This site on a Panacea domain-containing protein from Lactobacillaceae poses a problem of mixed chemistry. Aromatic and aliphatic side chains lie among charged groups across strands, helices and loops, so a binder must cover nonpolar surface while accommodating its polar neighbours. All structures and binding outcomes here are computed predictions, and none comes from an experiment.

Target sequence: MARAMDVADMIITEANDINHPVSNLQLQKIMYFLNVIHLLNTHTPLIDDARFEKWDYGPVIHSVYSEYSGHGANDIENPEQHTTLTRDARGQFNVISNRFNPNDLTDDERQFIRGNLGLFINFDPFTLVDESHLEPQWQDRRTNLYDDQRTINFYSDIGNQFWER

Starting binder sequence: MTEKDIKILLAMFQLLIKIEEKLINAEKARKEDKKNGGFTDKEFARIKEELNEEKKEIMEFMIEFLKELE

Modelled complex:
Amino acid sequence: MARAMDVADMIITEANDINHPVSNLQLQKIMYFLNVIHLLNTHTPLIDDARFEKWDYGPVIHSVYSEYSGHGANDIENPEQHTTLTRDARGQFNVISNRFNPNDLTDDERQFIRGNLGLFINFDPFTLVDESHLEPQWQDRRTNLYDDQRTINFYSDIGNQFWER
Amino acid sequence: MTEKDIKILLAMFQLLIKIEEKLINAEKARKEDKKNGGFTDKEFARIKEELNEEKKEIMEFMIEFLKELE
């Protein structure tokens, strides 16, 4: 299981390596559907440090969307440098700046992303939005977060696996 | 002032600059794209509010940091 930001940055890196850069909206949908496939295969999520939120344009990891919000609708050509400002227990100010390193993911996680990216990267982003809107849990506006078991239940029906068509 | 202190201060400025760039570029993209830069007006307003709150938090950290250097 991986951090949402590392998965995002791996997708951005791989998309650029194949000359198919992605927008922030497209990135969010790809992250979601890769997580769906991981749930179907293993009953565990790919991403474990954040939950998908139910936005009007479908599933979003809030922190990743905010990090890449400056790109608007434009393609993301490189992972961002991620900087965190903290105070430790002794009150000392600290700065942590990270550039994406693929080795922060396991070899299995990298192979999973590389092996499945092609299922989704060629979809129009709004087609992915429309497909996500078919889920009963997105239509259920009483809760704001996607639930893993509801995701598994819906996509376990092969008729709902639009990427197989 | 130590080299570490200088690096921390520079990082705080770099974060503030990055936030301003996000605000400017997101607003520009919204004006140039009928689909609001890939998200709705409600979602855009939420992101702007959060970026402005993050900016405020960094400025408060900067003030605290500078006071401790006195």

The binder is a 70-residue minibinder with two helices joined by a loop. Each round mutates the running best, initially the starting design, and is compared with it.

Round 1 introduces M12A in the first helix, and predicted binding is unchanged. Met12 rests against target Leu85, which alanine hardly reaches. Binder Lys4 and Ile8 gain contacts with target Asn94, possibly offsetting the loss. The starting design stays.

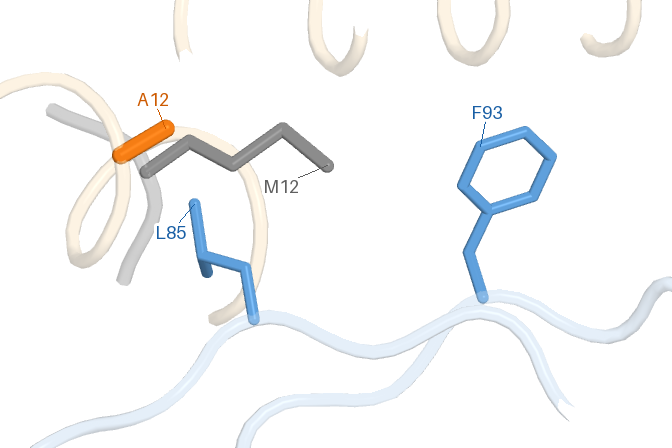
M12A with target Leu85 and Phe93, showing the old side chain in gray, the new one in orange and target residues in blue. Dashes in these pictures mark polar contacts in a single prediction; the text follows the consensus of the predictions, so the two can differ.

In round 2, E50Q in the second helix reduces predicted binding and is dropped. Glutamine keeps the glutamate's hydrogen bond to target His62 and adds one to Ser66. However, binder Arg46 loses its own bond to His62, and binder Thr40 leaves target Asp56. This rearrangement may outweigh the local gain.

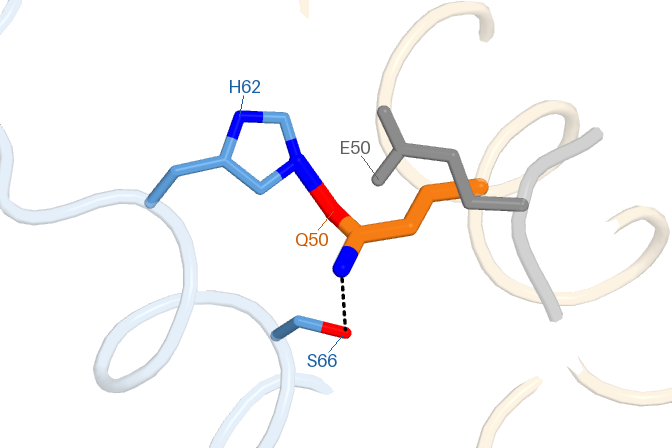
E50Q with target His62 and Ser66.

Round 3 combines M12A/E64D, with no change in predicted binding. Ala12 again draws back from target Leu85. In the second helix, the shorter Asp64 gives up the salt bridge to target Arg87 and lies against Phe93. Neither mutation is kept.

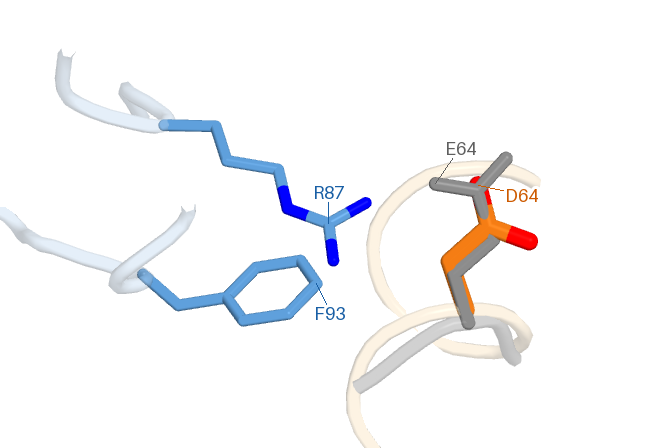
E64D with target Arg87 and Phe93.

Predicted binding improves with L15K/G37A in round 4. Leu15 lay against target Thr83 and Leu85; lysine maintains the Leu85 contact and hydrogen-bonds to the Thr83 backbone. In the binder's loop, Gly37 only grazed target Gly72 and Ala73, whereas Ala37 sits against Ala73 and forms a backbone hydrogen bond to Tyr65. Nearby binder residues also gain contacts with target Tyr57, Ala73 and Phe126, although the salt bridge from binder Lys42 to target Asp56 is lost. Alanine may steady the loop, but the paired mutations cannot be credited separately. This design becomes the running best.

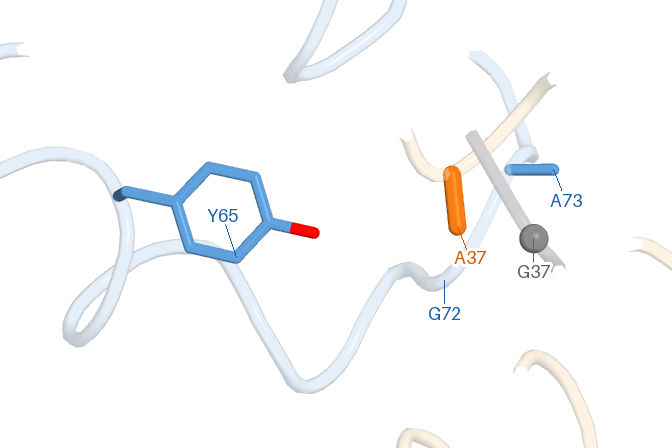
G37A with target Tyr65, Gly72 and Ala73.

K4Q, in round 5, leaves predicted binding unchanged and is not retained. Lys4, near the start of the first helix, only brushes target Gln92, Phe93 and Asn94, and glutamine makes no lasting contact. There is apparently little here to lose.

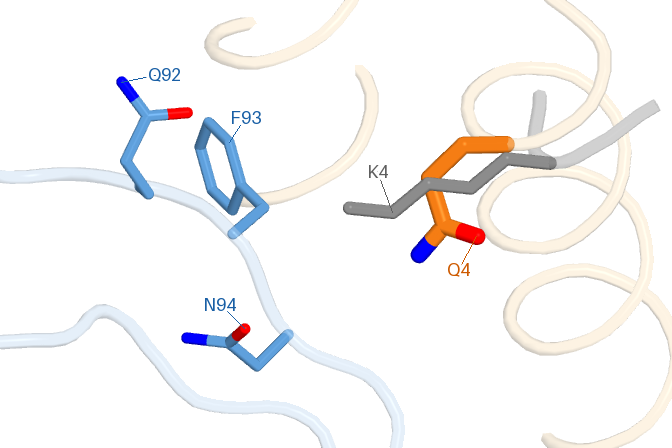
K4Q with target Gln92, Phe93 and Asn94.

Round 6 tests E50M, and predicted binding holds level. Methionine lies against target His62 without the glutamate's hydrogen bond, while binder Thr40 gains a bond to target Asp56. Neither charge nor hydrogen bonding therefore seems essential at position 50, and the contacts do not fully explain why glutamine fared worse in the earlier background. Glu50 stays.

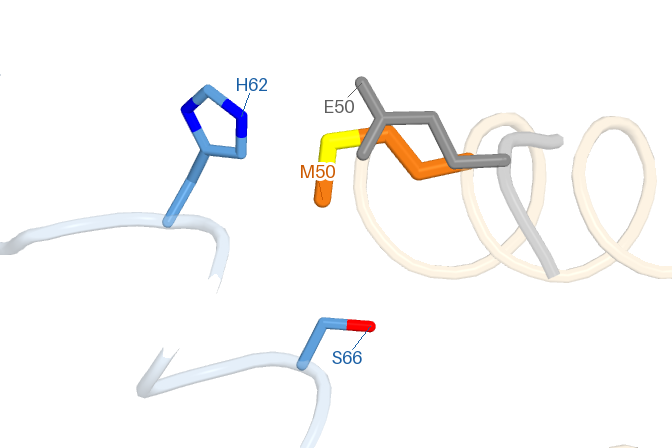
E50M with target His62 and Ser66.

With M12A/K35R in round 7, predicted binding is again unchanged. Ala12 loosens the contact with target Leu85. In the loop, Lys35 lies against target Tyr57 and Phe126, while arginine holds only Phe126. New hydrogen bonds from binder Lys22 and Thr40 may compensate. The pair is set aside.

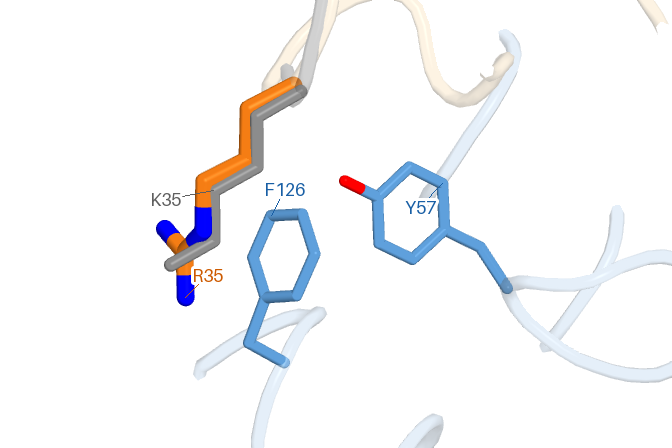
K35R with target Tyr57 and Phe126.

Round 8 reverses a charge with E68R, and predicted binding does not shift. The salt bridge from the end of the second helix to target Arg87 gives way to a pairing of like charges. Arg68 also hydrogen-bonds to the target's Gly91 backbone and leans on Phe93, which plausibly balances the repulsion. Glu68 remains.

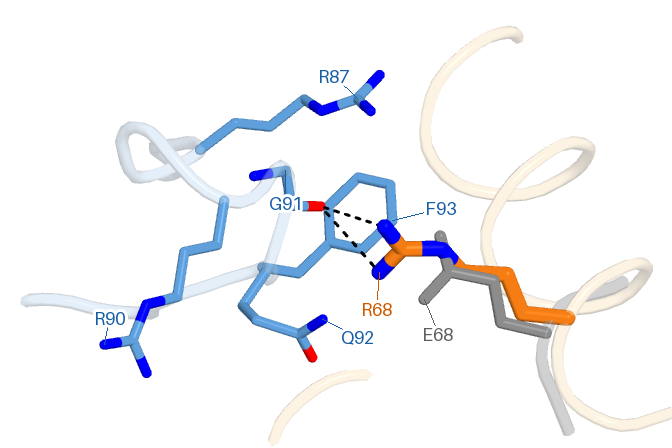
E68R with target Arg87, Arg90, Gly91, Gln92 and Phe93.

In round 9, A11F/K15A produces no change in predicted binding. Phe11 extends the alanine's contact with target Val95 to include Ser97, while Ala15 loses hold of Thr83 and Leu85. A gain may cancel a loss along the first helix, or both may be minor. Neither is carried forward.

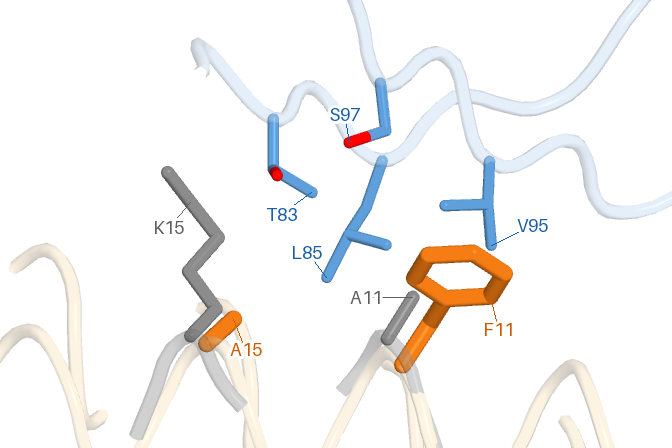
A11F/K15A with target Thr83, Leu85, Val95 and Ser97.

Round 10 makes A26L, and predicted binding is improved. Ala26, late in the first helix, scarcely reaches target Ser69, whereas leucine settles against it. No other contact changes, so the likely benefit is that a larger, helix-friendly side chain fills space beside the target helix. This design is the new running best.

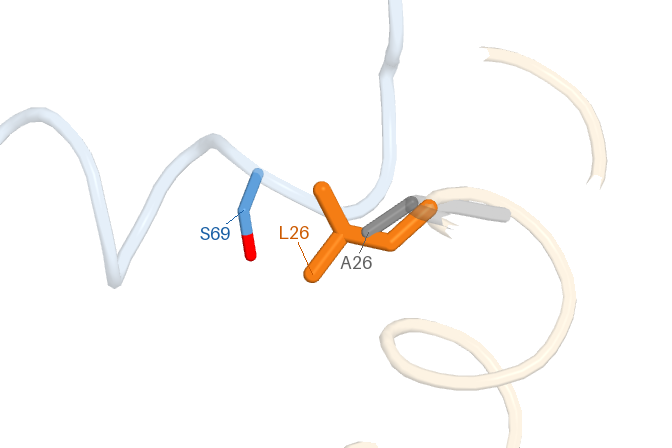
A26L with target Ser69.

Predicted binding is unchanged by K35R/E68S in round 11. Arg35 keeps target Phe126 but loses Tyr57. Ser68 forfeits the salt bridge to target Arg87 and only skims Phe93, again suggesting that this bridge is dispensable. The running best stands.

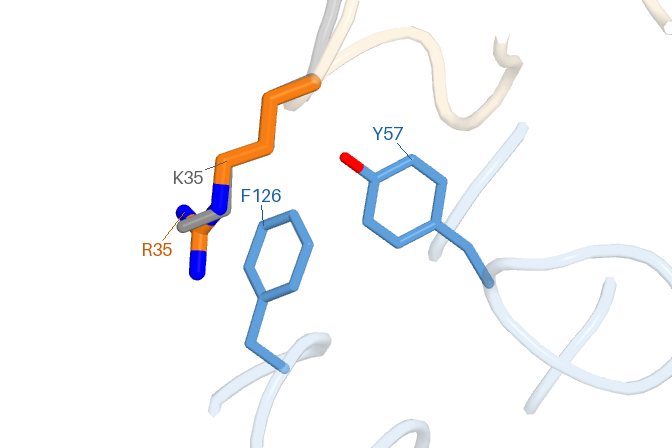
K35R with target Tyr57 and Phe126.

Round 12 isolates K35R, which leaves predicted binding where it was. This time arginine contacts both target Tyr57 and Phe126, as lysine does. Either long, cationic side chain appears to suit these aromatic rings, and Lys35 is retained.

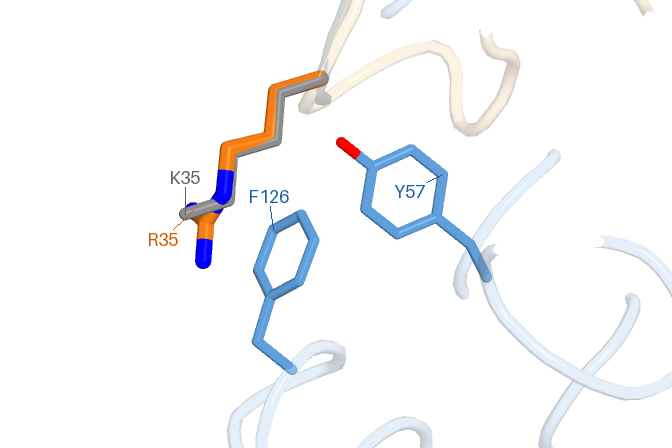
K35R with target Tyr57 and Phe126.

For K35R/E64D in round 13, predicted binding is likewise unchanged. Arg35 preserves both aromatic contacts. Asp64 falls short of the glutamate's salt bridge to target Arg87 and its contact with Phe93, at no evident cost. The pair is not adopted.

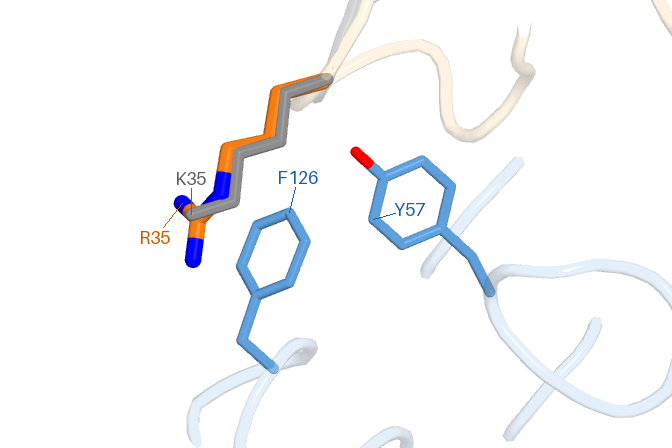
K35R with target Tyr57 and Phe126.

Round 14 applies E21R/K35R and yields the same predicted binding as the running best. Glu21 in the first helix has no stable target partner, while Arg21 forms a salt bridge with Glu80. Arg35 stays against target Tyr57 and Phe126. The new bridge may add little because water competes for surface charges. Both mutations are dropped.

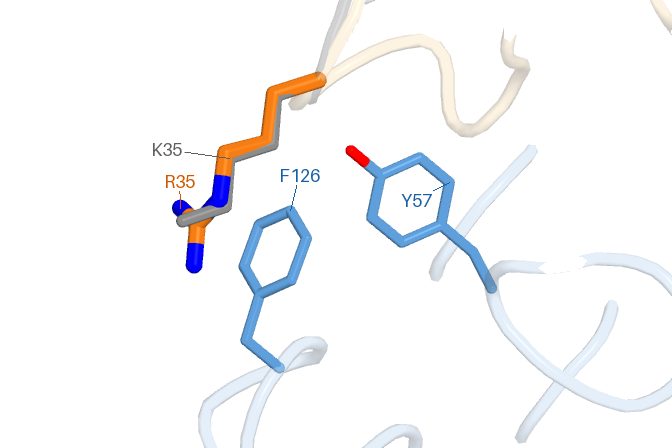
K35R with target Tyr57 and Phe126.

In round 15, K34G greatly reduces predicted binding and is discarded. Neither lysine nor glycine holds a target contact at this loop position. Yet binder Lys22, Leu26 and Ala37 lose their contacts with target Gly70, Ser69 and Ala73, respectively, while binder Asp33 and Thr40 form new hydrogen bonds. Glycine's backbone freedom probably reshapes the loop and unseats the adjoining helix.

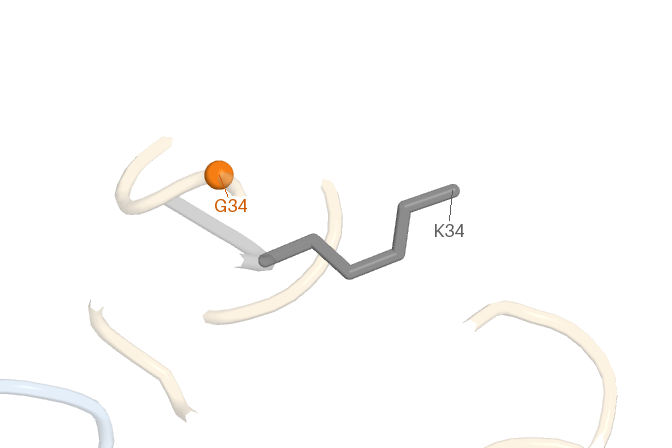
K34G, with no target residue close enough to be drawn.

K4R/K35R, in round 16, makes no difference to predicted binding. Where Lys4 only brushes the target strand, Arg4 hydrogen-bonds to Asn94 and the Phe93 backbone. Arg35 keeps target Tyr57 and Phe126. As with glutamine, position 4 seems to matter little, and the pair is not kept.

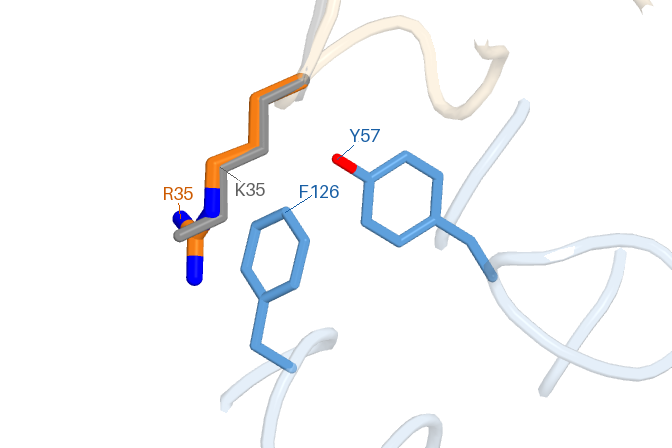
K35R with target Tyr57 and Phe126.

Round 17 tests E64D alone, and predicted binding is unchanged. The shorter acid makes only glancing contact with target Arg87 and Phe93, supporting the inference that the glutamate's salt bridge contributes little. Glu64 stays.

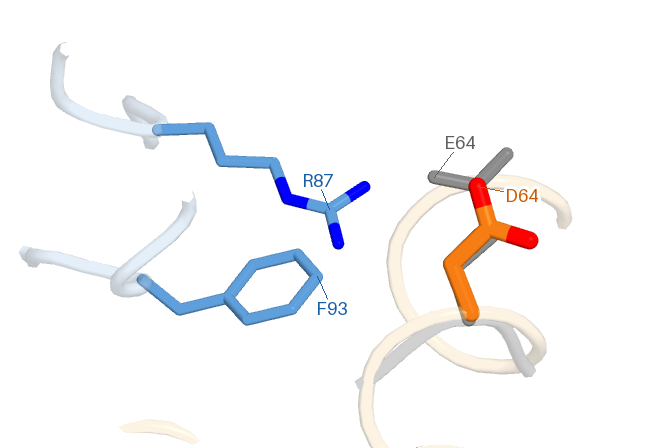
E64D with target Arg87 and Phe93.

The overall best is the round 10 design, carrying L15K/A26L/G37A. Its predicted binding is greatly improved over the start, and its interface is modelled with confidence.

Final binder sequence: MTEKDIKILLAMFQKLIKIEEKLINLEKARKEDKKNAGFTDKEFARIKEELNEEKKEIMEFMIEFLKELE

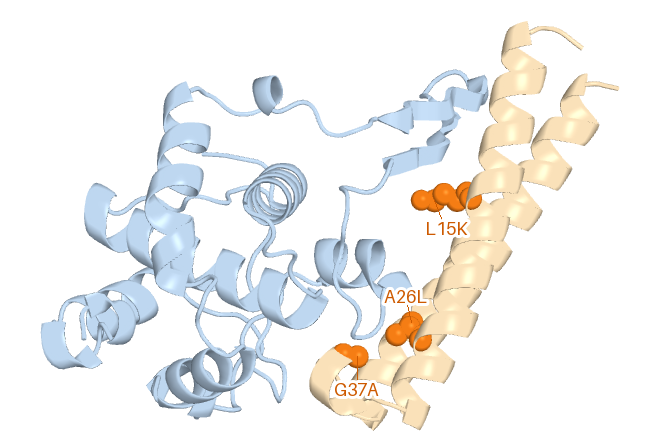
The final complex, with the target in pale blue, the binder in pale orange and side chains that differ from the start as orange spheres.

For this target, the predictions favor a binder that fits closely around Tyr65, Ser69, Gly70 and Ala73. That means leucine rather than alanine at binder position 26, and alanine at 37 together with lysine at 15, whose tip reaches the target's Thr83 backbone. Lysine or arginine at binder position 35 suits target Tyr57 and Phe126. Nonpolar side chains supply much of the remaining modelled interface: binder Ile8, Ile58, Phe61 and Phe65 cover target Leu85, Phe93 and Val95, while binder Phe39 and Ile47 meet target Trp55 and Tyr65, though none of these was varied. Binder positions 4, 12, 21, 64 and 68 tolerate the substitutions tried, and adding or removing a peripheral salt bridge changes little. Position 50, facing target His62, accepts glutamate or methionine. The predictions argue against glutamine there and, most strongly, against glycine at position 34, where the loop's shape appears to matter even without a direct contact.